# Designing an antibody against a bacterial cupin

Target cupin: MVRAEELRWEDCSAALPRGPKCATLEGDRTVANVPFTYRLKIPDGYHIPPHVHPADGHLTVITGTLNIGWGDKFDVKATKPMPAGSFIVIPRGARHFYWTQGETIVQSHGIGPWGVTYVNPADDPRKR

Starting antibody Fv, numbered sequentially along each chain: VH: QITLKESGPTLVKPTQTLTLTCTVSGFSLDIYAVHWIRQPPGKALEWLGVIWLNGSTGYNAAFMSRLTITKDNSKNQVVLTMNNMDPVDTATYYCARYTFGMEPNSYWGQGTLVTVSS VL: DIQMTQSPSSLSASVGDRVTITCKASQDIDDRLAWYQQKPGKAPKLLIYDAKTLKTGVPDRFSGSGYGTDFTFTISSLQPEDIATYFCQQLKSYPYTFGQGTKLEIK

Backbone model:
Amino acid sequence: MVRAEELRWEDCSAALPRGPKCATLEGDRTVANVPFTYRLKIPDGYHIPPHVHPADGHLTVITGTLNIGWGDKFDVKATKPMPAGSFIVIPRGARHFYWTQGETIVQSHGIGPWGVTYVNPADDPRKR
Amino acid sequence: QITLKESGPTLVKPTQTLTLTCTVSGFSLDIYAVHWIRQPPGKALEWLGVIWLNGSTGYNAAFMSRLTITKDNSKNQVVLTMNNMDPVDTATYYCARYTFGMEPNSYWGQGTLVTVSS
Amino acid sequence: DIQMTQSPSSLSASVGDRVTITCKASQDIDDRLAWYQQKPGKAPKLLIYDAKTLKTGVPDRFSGSGYGTDFTFTISSLQPEDIATYFCQQLKSYPYTFGQGTKLEIK
Repeated sequence: MVRAEELRWEDCSAALPRGPKCATLEGDRTVANVPFTYRLKIPDGYHIPPHVHPADGHLTVITGTLNIGWGDKFDVKATKPMPAGSFIVIPRGARHFYWTQGETIVQSHGIGPWGVTYVNPADDPRKR
Repeated sequence: QITLKESGPTLVKPTQTLTLTCTVSGFSLDIYAVHWIRQPPGKALEWLGVIWLNGSTGYNAAFMSRLTITKDNSKNQVVLTMNNMDPVDTATYYCARYTFGMEPNSYWGQGTLVTVSS
Repeated sequence: DIQMTQSPSSLSASVGDRVTITCKASQDIDDRLAWYQQKPGKAPKLLIYDAKTLKTGVPDRFSGSGYGTDFTFTISSLQPEDIATYFCQQLKSYPYTFGQGTKLEIK
């Protein structure tokens, strides 16, 4: 059991542009065929360019609003709001992007391995 | 290169409506939110509200009954409208951009002083 | 709303002195804290973001520290051009509240 006040927040991996904090609730998302659950605490006004994941992502919005869109190009007009309580499955390999209104906490659950690959390699913060 | 500039009247009578325009340059309102902040003379800064990329707004509860923020992305303009002005609303008004990510996270306009008096 | 309590409200120090200003948040704000310098008639100028990261071009005599609720801003060796009012701001949740400010003067 993990109470919300017991979460250990740290900077998320270098795969994301700087800003979000991450907390692991279960598992190790780098390990294949193992369930994982973690939370992201994303700052207000954060946006991430189009990317994909190697596994299905099961996202629940805990607080704030996550605006998510699909495709190869970031386009605010193509995004749909996910306020607190919203749920979505992002299929493996689906090209998506998002931006936030207010500090936004999301919970992600899936089966490893997890990762981020950008549609445009120039958008990868690791490749600077 | 990134600039914000507030413009509008410097004197407003009590009960009148204030309209201020923030003109931005060096960034797109399609991508970045803009915030309004004010500073009464000799007092702390007060956050008023925000307009997001998609045109939706958030307001400080203390002002929300008389505050409207709108924008025109093609003109690079964000507009603050505040109804029923009172002498206590005398302040310098700023627009600002806050960001997270790869770049430093706030840019402020120079501010405009609005005096509310009879 | 998150209240930011800044102290001291005013401070007088000599050139070369170490100056320390504190901000306390009424709730945990992680490292979502900025420090600003404001000179009379001018807009606030960002010095430090995320509690301890210097903005590019800001002299390294300025520094910040803290996480959670207690934050400190330091000028290691005060210079004449540092006469200003200094503010903290939390950027964790709306409304983005500010400290009351610290007016810094040179003796």

All structures and binding effects described here are computed predictions, not laboratory measurements.

## Design 1

Light-chain Asp31 forms a salt bridge with target Lys21, and light-chain Arg32 hydrogen-bonds to the target's Gly19 backbone. Does pairing p.Asp31Glu with p.Arg32Ile raise, lower or preserve binding?

Result: It sharply lowers predicted binding, so the starting antibody remains the running best. No reliable pose emerges, and neither mutation can be singled out.

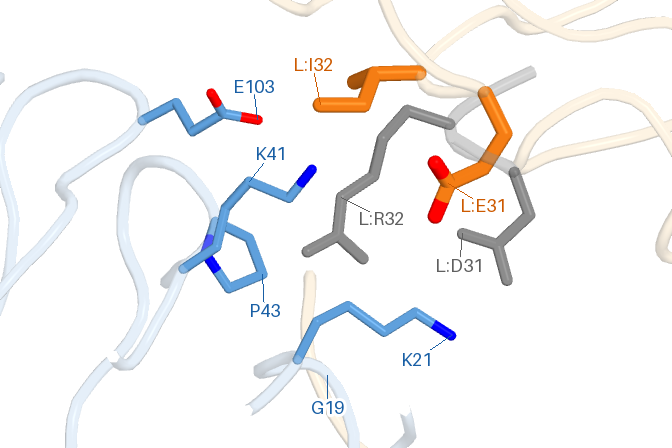
Light-chain p.Asp31Glu and p.Arg32Ile near target Gly19 and Lys21, with old side chains gray, new ones orange and target residues blue. Throughout, dashed lines are the polar contacts of just the one model drawn; only those that persist from model to model count as bonds in the text.

## Design 2

Heavy-chain Phe100 rests against target Pro43 and Asp44. Light-chain Lys92 salt-bridges target Glu103, near target Lys41. Do p.Phe100Tyr and p.Lys92Tyr make a weaker binder?

Result: Yes, a far weaker one is predicted, and both are dropped. The antibody's placement is uncertain, though losing the salt bridge may contribute.

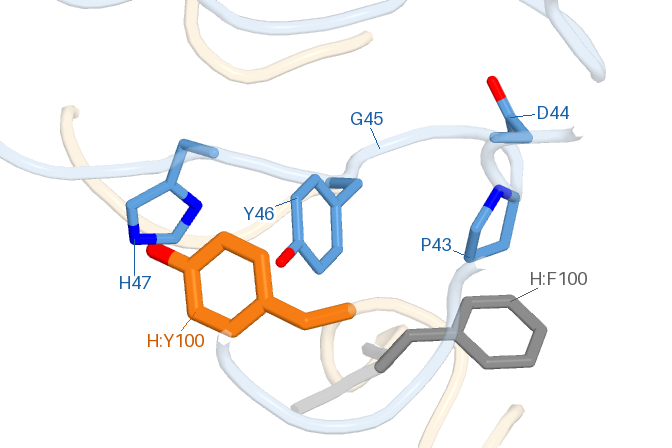
Heavy-chain p.Phe100Tyr, overlaid on the earlier pose, near target Pro43 and Asp44.

## Design 3

Light-chain Asp31 and Arg32 engage target Lys21 and Gly19, respectively. Is binding impaired by p.Asp31Glu with p.Arg32Gln?

Result: Yes, predicted binding is severely impaired, and the pair is discarded. There is no dependable pose. Design 1 shares the longer glutamate and the loss of arginine, so either could be responsible.

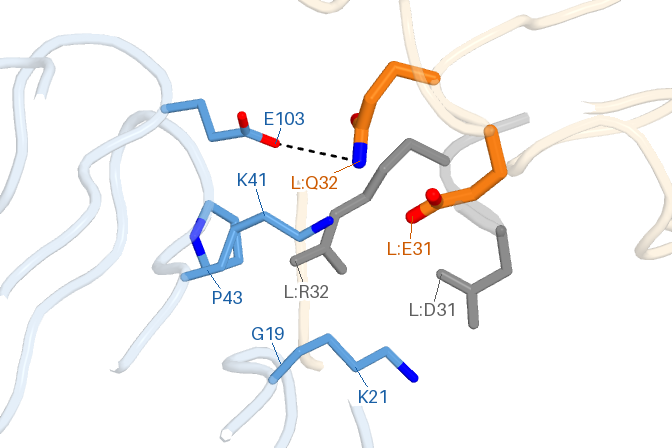
Light-chain p.Asp31Glu and p.Arg32Gln near target Gly19 and Lys21.

## Design 4

Heavy-chain Leu53 lies against target Val76 and Trp99. Light-chain Asp30 salt-bridges target Lys41, near target Glu103. Is binding diminished in the variant carrying p.Leu53Lys and p.Asp30Gly?

Result: Yes, greatly diminished in the prediction, and neither is kept. The pose is unresolved, but placing a charge on a hydrophobic patch and deleting a salt bridge are both plausible costs.

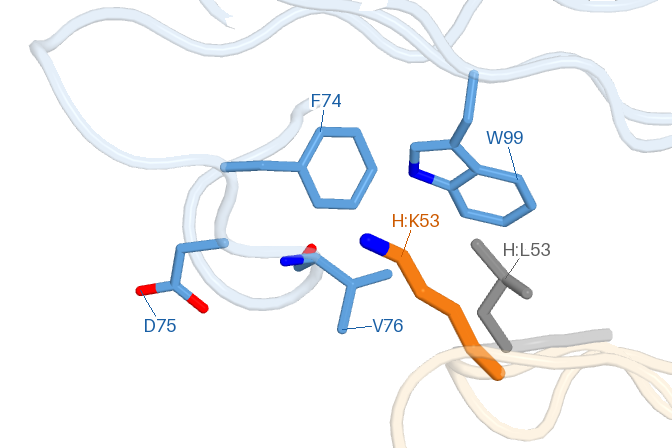
Heavy-chain p.Leu53Lys, overlaid on the earlier pose, near target Val76 and Trp99.

## Design 5

Light-chain Tyr96 hydrogen-bonds to target Asp44. Does p.Tyr96Leu reduce binding?

Result: Yes, it greatly reduces computed binding, so tyrosine stays. No trustworthy pose emerges. Leucine lacks both ring and hydroxyl, suggesting that the bond to Asp44, or the bulk supporting it, matters.

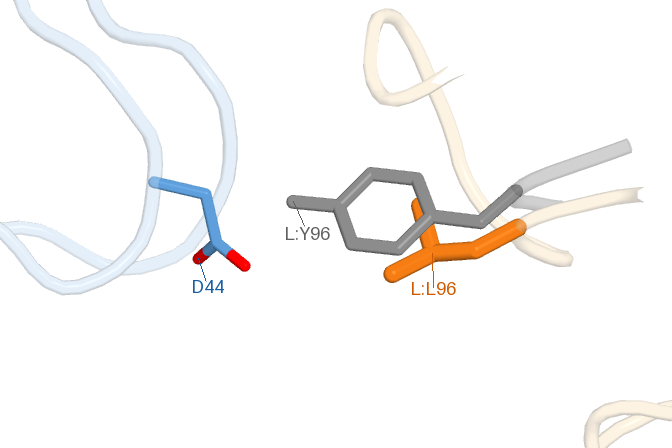
Light-chain p.Tyr96Leu near target Asp44.

## Design 6

Neither heavy-chain Glu103 nor light-chain Lys55 touches the target consistently. Do p.Glu103Asp and p.Lys55Leu compromise recognition?

Result: No, predicted recognition improves greatly, and this becomes the running best. Heavy-chain Asp103 only grazes target Arg18, while light-chain Leu55 makes no lasting contact. Elsewhere, heavy-chain Met102 meets target Tyr46, and light-chain Asp31 gains a salt bridge to target Lys41. The loops may settle differently, but the mutations' own contacts do not explain the gain, and neither earns sole credit.

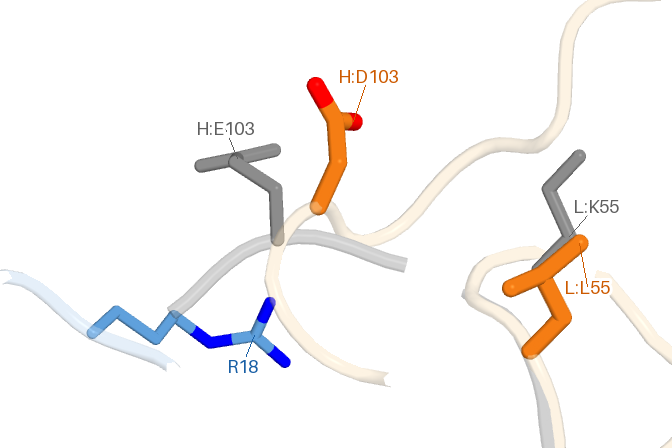
Heavy-chain p.Glu103Asp and light-chain p.Lys55Leu with target Arg18, the old binder overlaid on the new pose.

## Design 7

Heavy-chain Phe100 sits against target Pro43 and Asp44. Does p.Phe100Tyr alone raise, lower or preserve binding?

Result: It lowers predicted binding and is dropped. Tyrosine touches target Gly19, Pro43 and Tyr46. Some light-chain contacts appear, but the two gains described in Design 6 disappear. The added hydroxyl may shift a loop better served by a nonpolar ring.

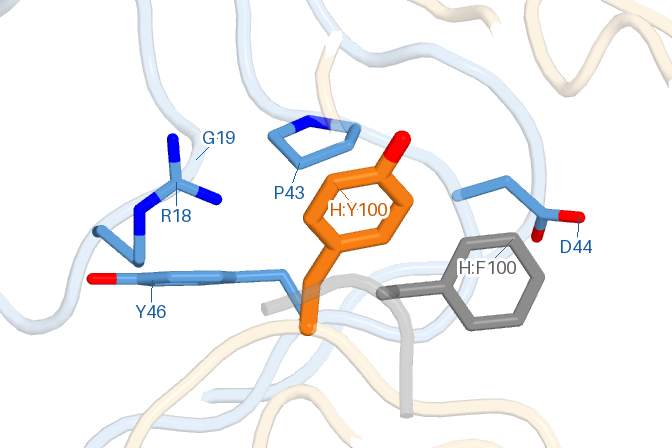
Heavy-chain p.Phe100Tyr near target Gly19, Pro43 and Tyr46, the old binder overlaid on the new pose.

## Design 8

Heavy-chain Ala33, in CDR-H1, has no consistent target contact. Does p.Ala33Gln make a weaker binder?

Result: Not weaker; it is predicted to be stronger, in fact, and becomes the running best. Glutamine hydrogen-bonds to target Asp44. Its longer, polar side chain reaches a partner alanine cannot, which probably outweighs the loss of heavy-chain Phe100's contact with Asp44 and some light-chain contacts with target Lys41.

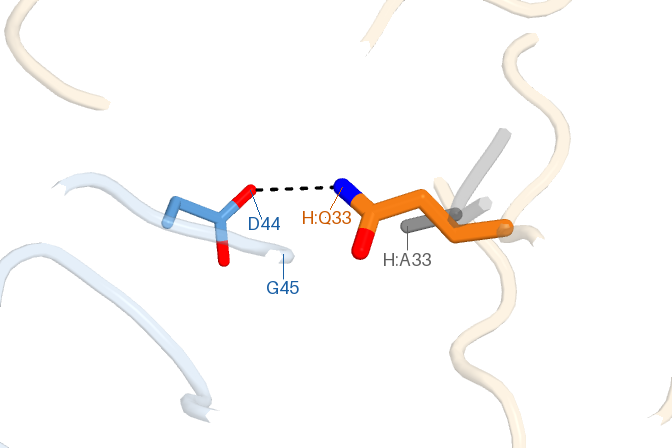
Heavy-chain p.Ala33Gln near target Asp44 and Gly45.

## Design 9

Light-chain Arg32 bonds to the target's Gly19 backbone and lies against target Pro43 and the similarly charged Lys21. Is binding impaired by p.Arg32Ile?

Result: Yes, modelled binding is impaired, so arginine stays. Isoleucine merely brushes target Glu103. A branched hydrophobic side chain may be poorly suited to these charged surroundings.

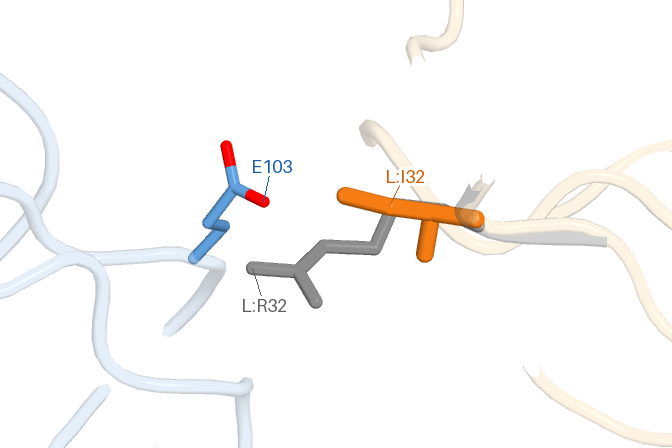
Light-chain p.Arg32Ile near target Glu103, the old binder overlaid on the new pose.

## Design 10

Light-chain Arg32 still contacts target Gly19, Lys21 and Pro43. Is binding diminished in the p.Arg32Trp variant?

Result: Yes, predicted binding is diminished, and the mutation is discarded. Tryptophan keeps the backbone bond and touches target Lys21, Lys41, Ile42, Pro43 and Glu103. Broader contact does not help, perhaps because the bulky ring shields charged groups from water.

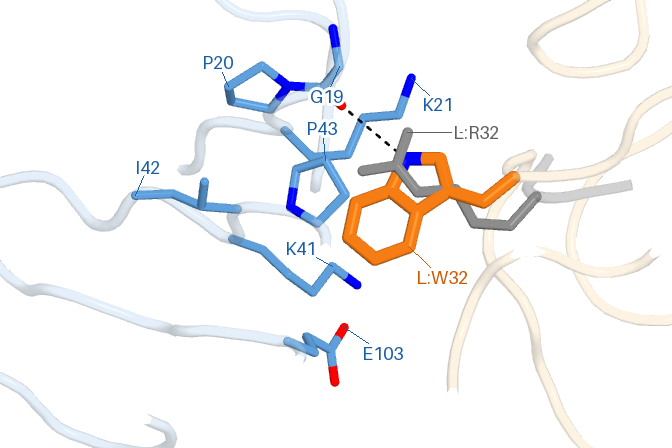
Light-chain p.Arg32Trp near target Gly19, Lys21, Lys41 and Glu103.

## Design 11

Heavy-chain Tyr32 leans on target His47, and heavy-chain Asn54 on target Trp99. Do p.Tyr32Leu and p.Asn54Tyr reduce binding?

Result: Yes, computed binding falls steeply, and neither is kept. Without a reliable pose, a lost aromatic contact and crowding near target Trp99 remain only possibilities.

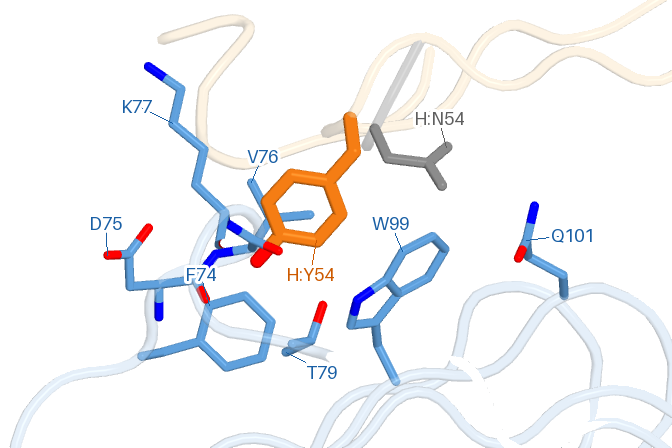
Heavy-chain p.Asn54Tyr, overlaid on the earlier pose, near target Val76 and Trp99.

## Design 12

Heavy-chain Phe100 now rests on target Gly19 and Pro43. Does p.Phe100Arg compromise recognition?

Result: Yes, predicted recognition is compromised, so phenylalanine stays. Arginine bonds to the target's Gly45 backbone, while heavy-chain Ile31 and Tyr32 lose contact with target His47. As with tyrosine, added polarity and length seem to disturb nearby packing.

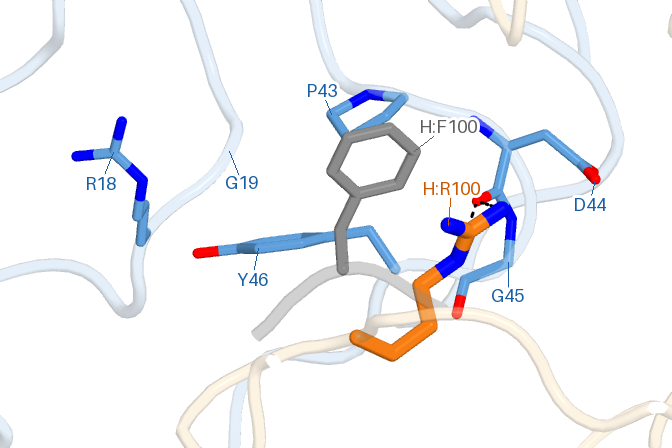
Heavy-chain p.Phe100Arg near target Gly19, Pro43 and Gly45.

## Design 13

Heavy-chain Leu53 covers target Phe74, Val76 and Trp99, and heavy-chain Asn54 also touches that tryptophan. Does pairing p.Leu53Val with p.Asn54Ser raise, lower or preserve binding?

Result: It greatly lowers predicted binding, and both are dropped. Each smaller residue still meets target Trp99, and valine retains Val76 but misses Phe74. Thinner coverage of this hydrophobic patch is a likely cause, though the mutations' effects cannot be separated.

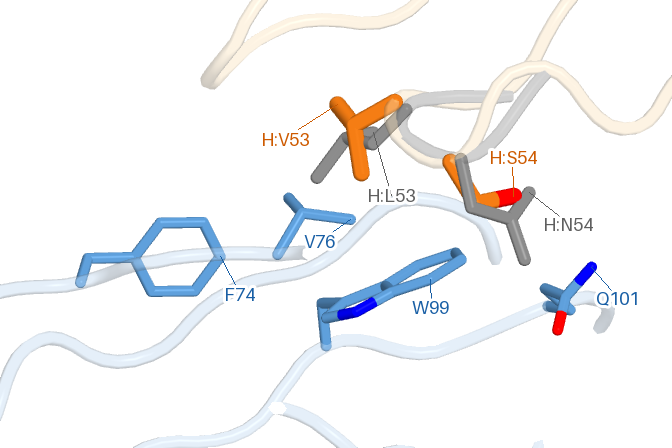
Heavy-chain p.Leu53Val and p.Asn54Ser near target Phe74, Val76 and Trp99.

## Design 14

Light-chain Arg32 contacts target Gly19, Lys21 and Pro43, while light-chain Tyr94 hydrogen-bonds to target Asp44. Do p.Arg32Ser and p.Tyr94Thr make a weaker binder?

Result: Not weaker, just about equivalent in the prediction, and the running best is unchanged. Serine skims target Glu103, threonine has no stable contact, and heavy-chain Phe100 regains target Asp44. The contacts do not readily explain this tolerance, but neither original side chain appears indispensable.

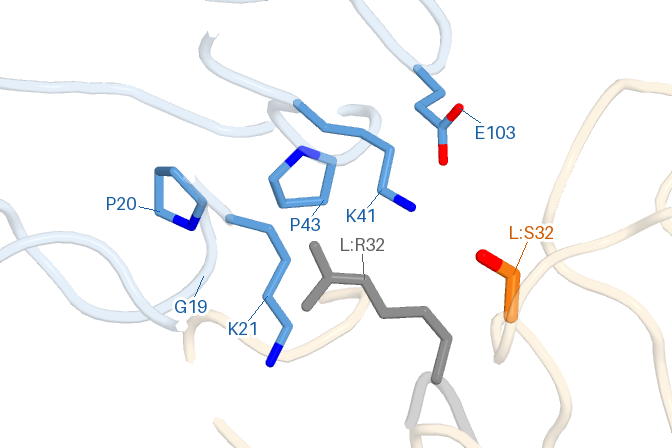
Light-chain p.Arg32Ser near target Gly19, Lys21 and Glu103.

## Design 15

Heavy-chain Gly101, in CDR-H3, hydrogen-bonds through its backbone to target Arg18. Is binding impaired by p.Gly101Gln?

Result: Yes, modelled binding is impaired, so glycine stays. Glutamine touches target Pro17, Tyr46 and His47 and bonds to the histidine's backbone. It still bonds to Arg18, but no longer backbone to backbone. That pairing may depend on glycine's small size and flexibility.

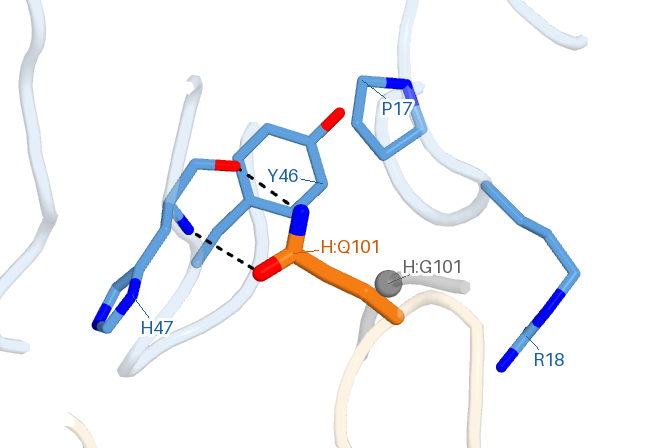
Heavy-chain p.Gly101Gln near target Pro17, Arg18, Tyr46 and His47.

## Design 16

Light-chain Arg32 contacts target Gly19, Lys21 and Pro43, and light-chain framework residue Tyr49 lies against target Arg18. Is binding diminished with p.Arg32Lys and p.Tyr49Arg?

Result: Yes, predicted binding is diminished, and neither is kept. Lysine retains only the Gly19 bond. The new arginine makes no persistent contact, although light-chain Thr53 gains a bond to target Arg18. Lost packing at either position, or added positive charge near Arg18, could be responsible.

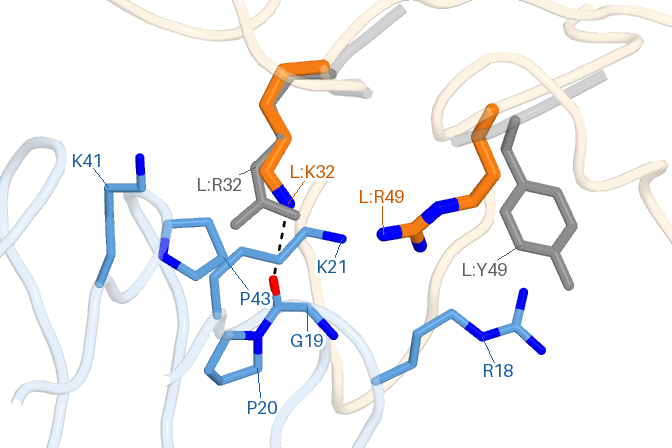
Light-chain p.Arg32Lys and p.Tyr49Arg near target Arg18, Gly19 and Lys21.

## What this target wants

Design 8 is best overall, with far better predicted binding than the start. It carries heavy-chain p.Ala33Gln and p.Glu103Asp and light-chain p.Lys55Leu.

Final sequence: VH: QITLKESGPTLVKPTQTLTLTCTVSGFSLDIYQVHWIRQPPGKALEWLGVIWLNGSTGYNAAFMSRLTITKDNSKNQVVLTMNNMDPVDTATYYCARYTFGMDPNSYWGQGTLVTVSS VL: DIQMTQSPSSLSASVGDRVTITCKASQDIDDRLAWYQQKPGKAPKLLIYDAKTLLTGVPDRFSGSGYGTDFTFTISSLQPEDIATYFCQQLKSYPYTFGQGTKLEIK

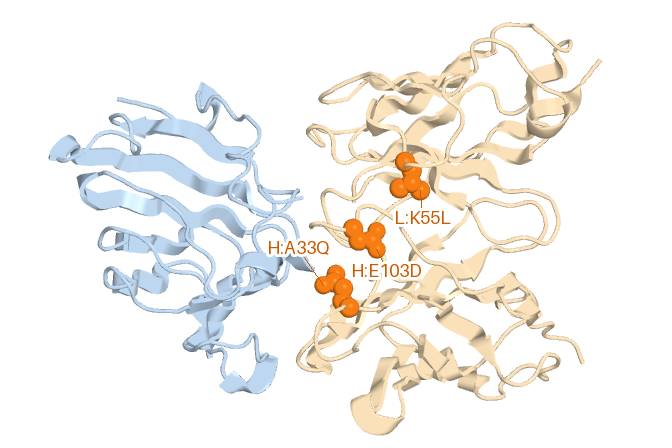
The final complex, with the target pale blue, the antibody pale orange and side chains that differ from the start as orange spheres.

The predictions favor surrounding target Asp44 with hydrogen-bond donors, notably heavy-chain Gln33 and Trp52 and light-chain Tyr96. On the heavy chain, they favor Leu53 with Asn54 over the hydrophobic patch around target Trp99, a nonpolar ring at position 100 against target Pro43, and glycine at 101 for backbone pairing with target Arg18.

They also favor keeping heavy-chain Asp103 and light-chain Leu55 together. Light-chain Asp30, Asp31 and Lys92 complement target Lys41, Lys21 and Glu103, respectively, although none is mutated alone.

The changes to avoid appear to be shrinking or charging the heavy-chain 53–54 pair, adding polarity at heavy-chain 100, enlarging heavy-chain 101, and placing bulky hydrophobic residues at light-chain 32. Extra contacts alone do not ensure better predicted binding.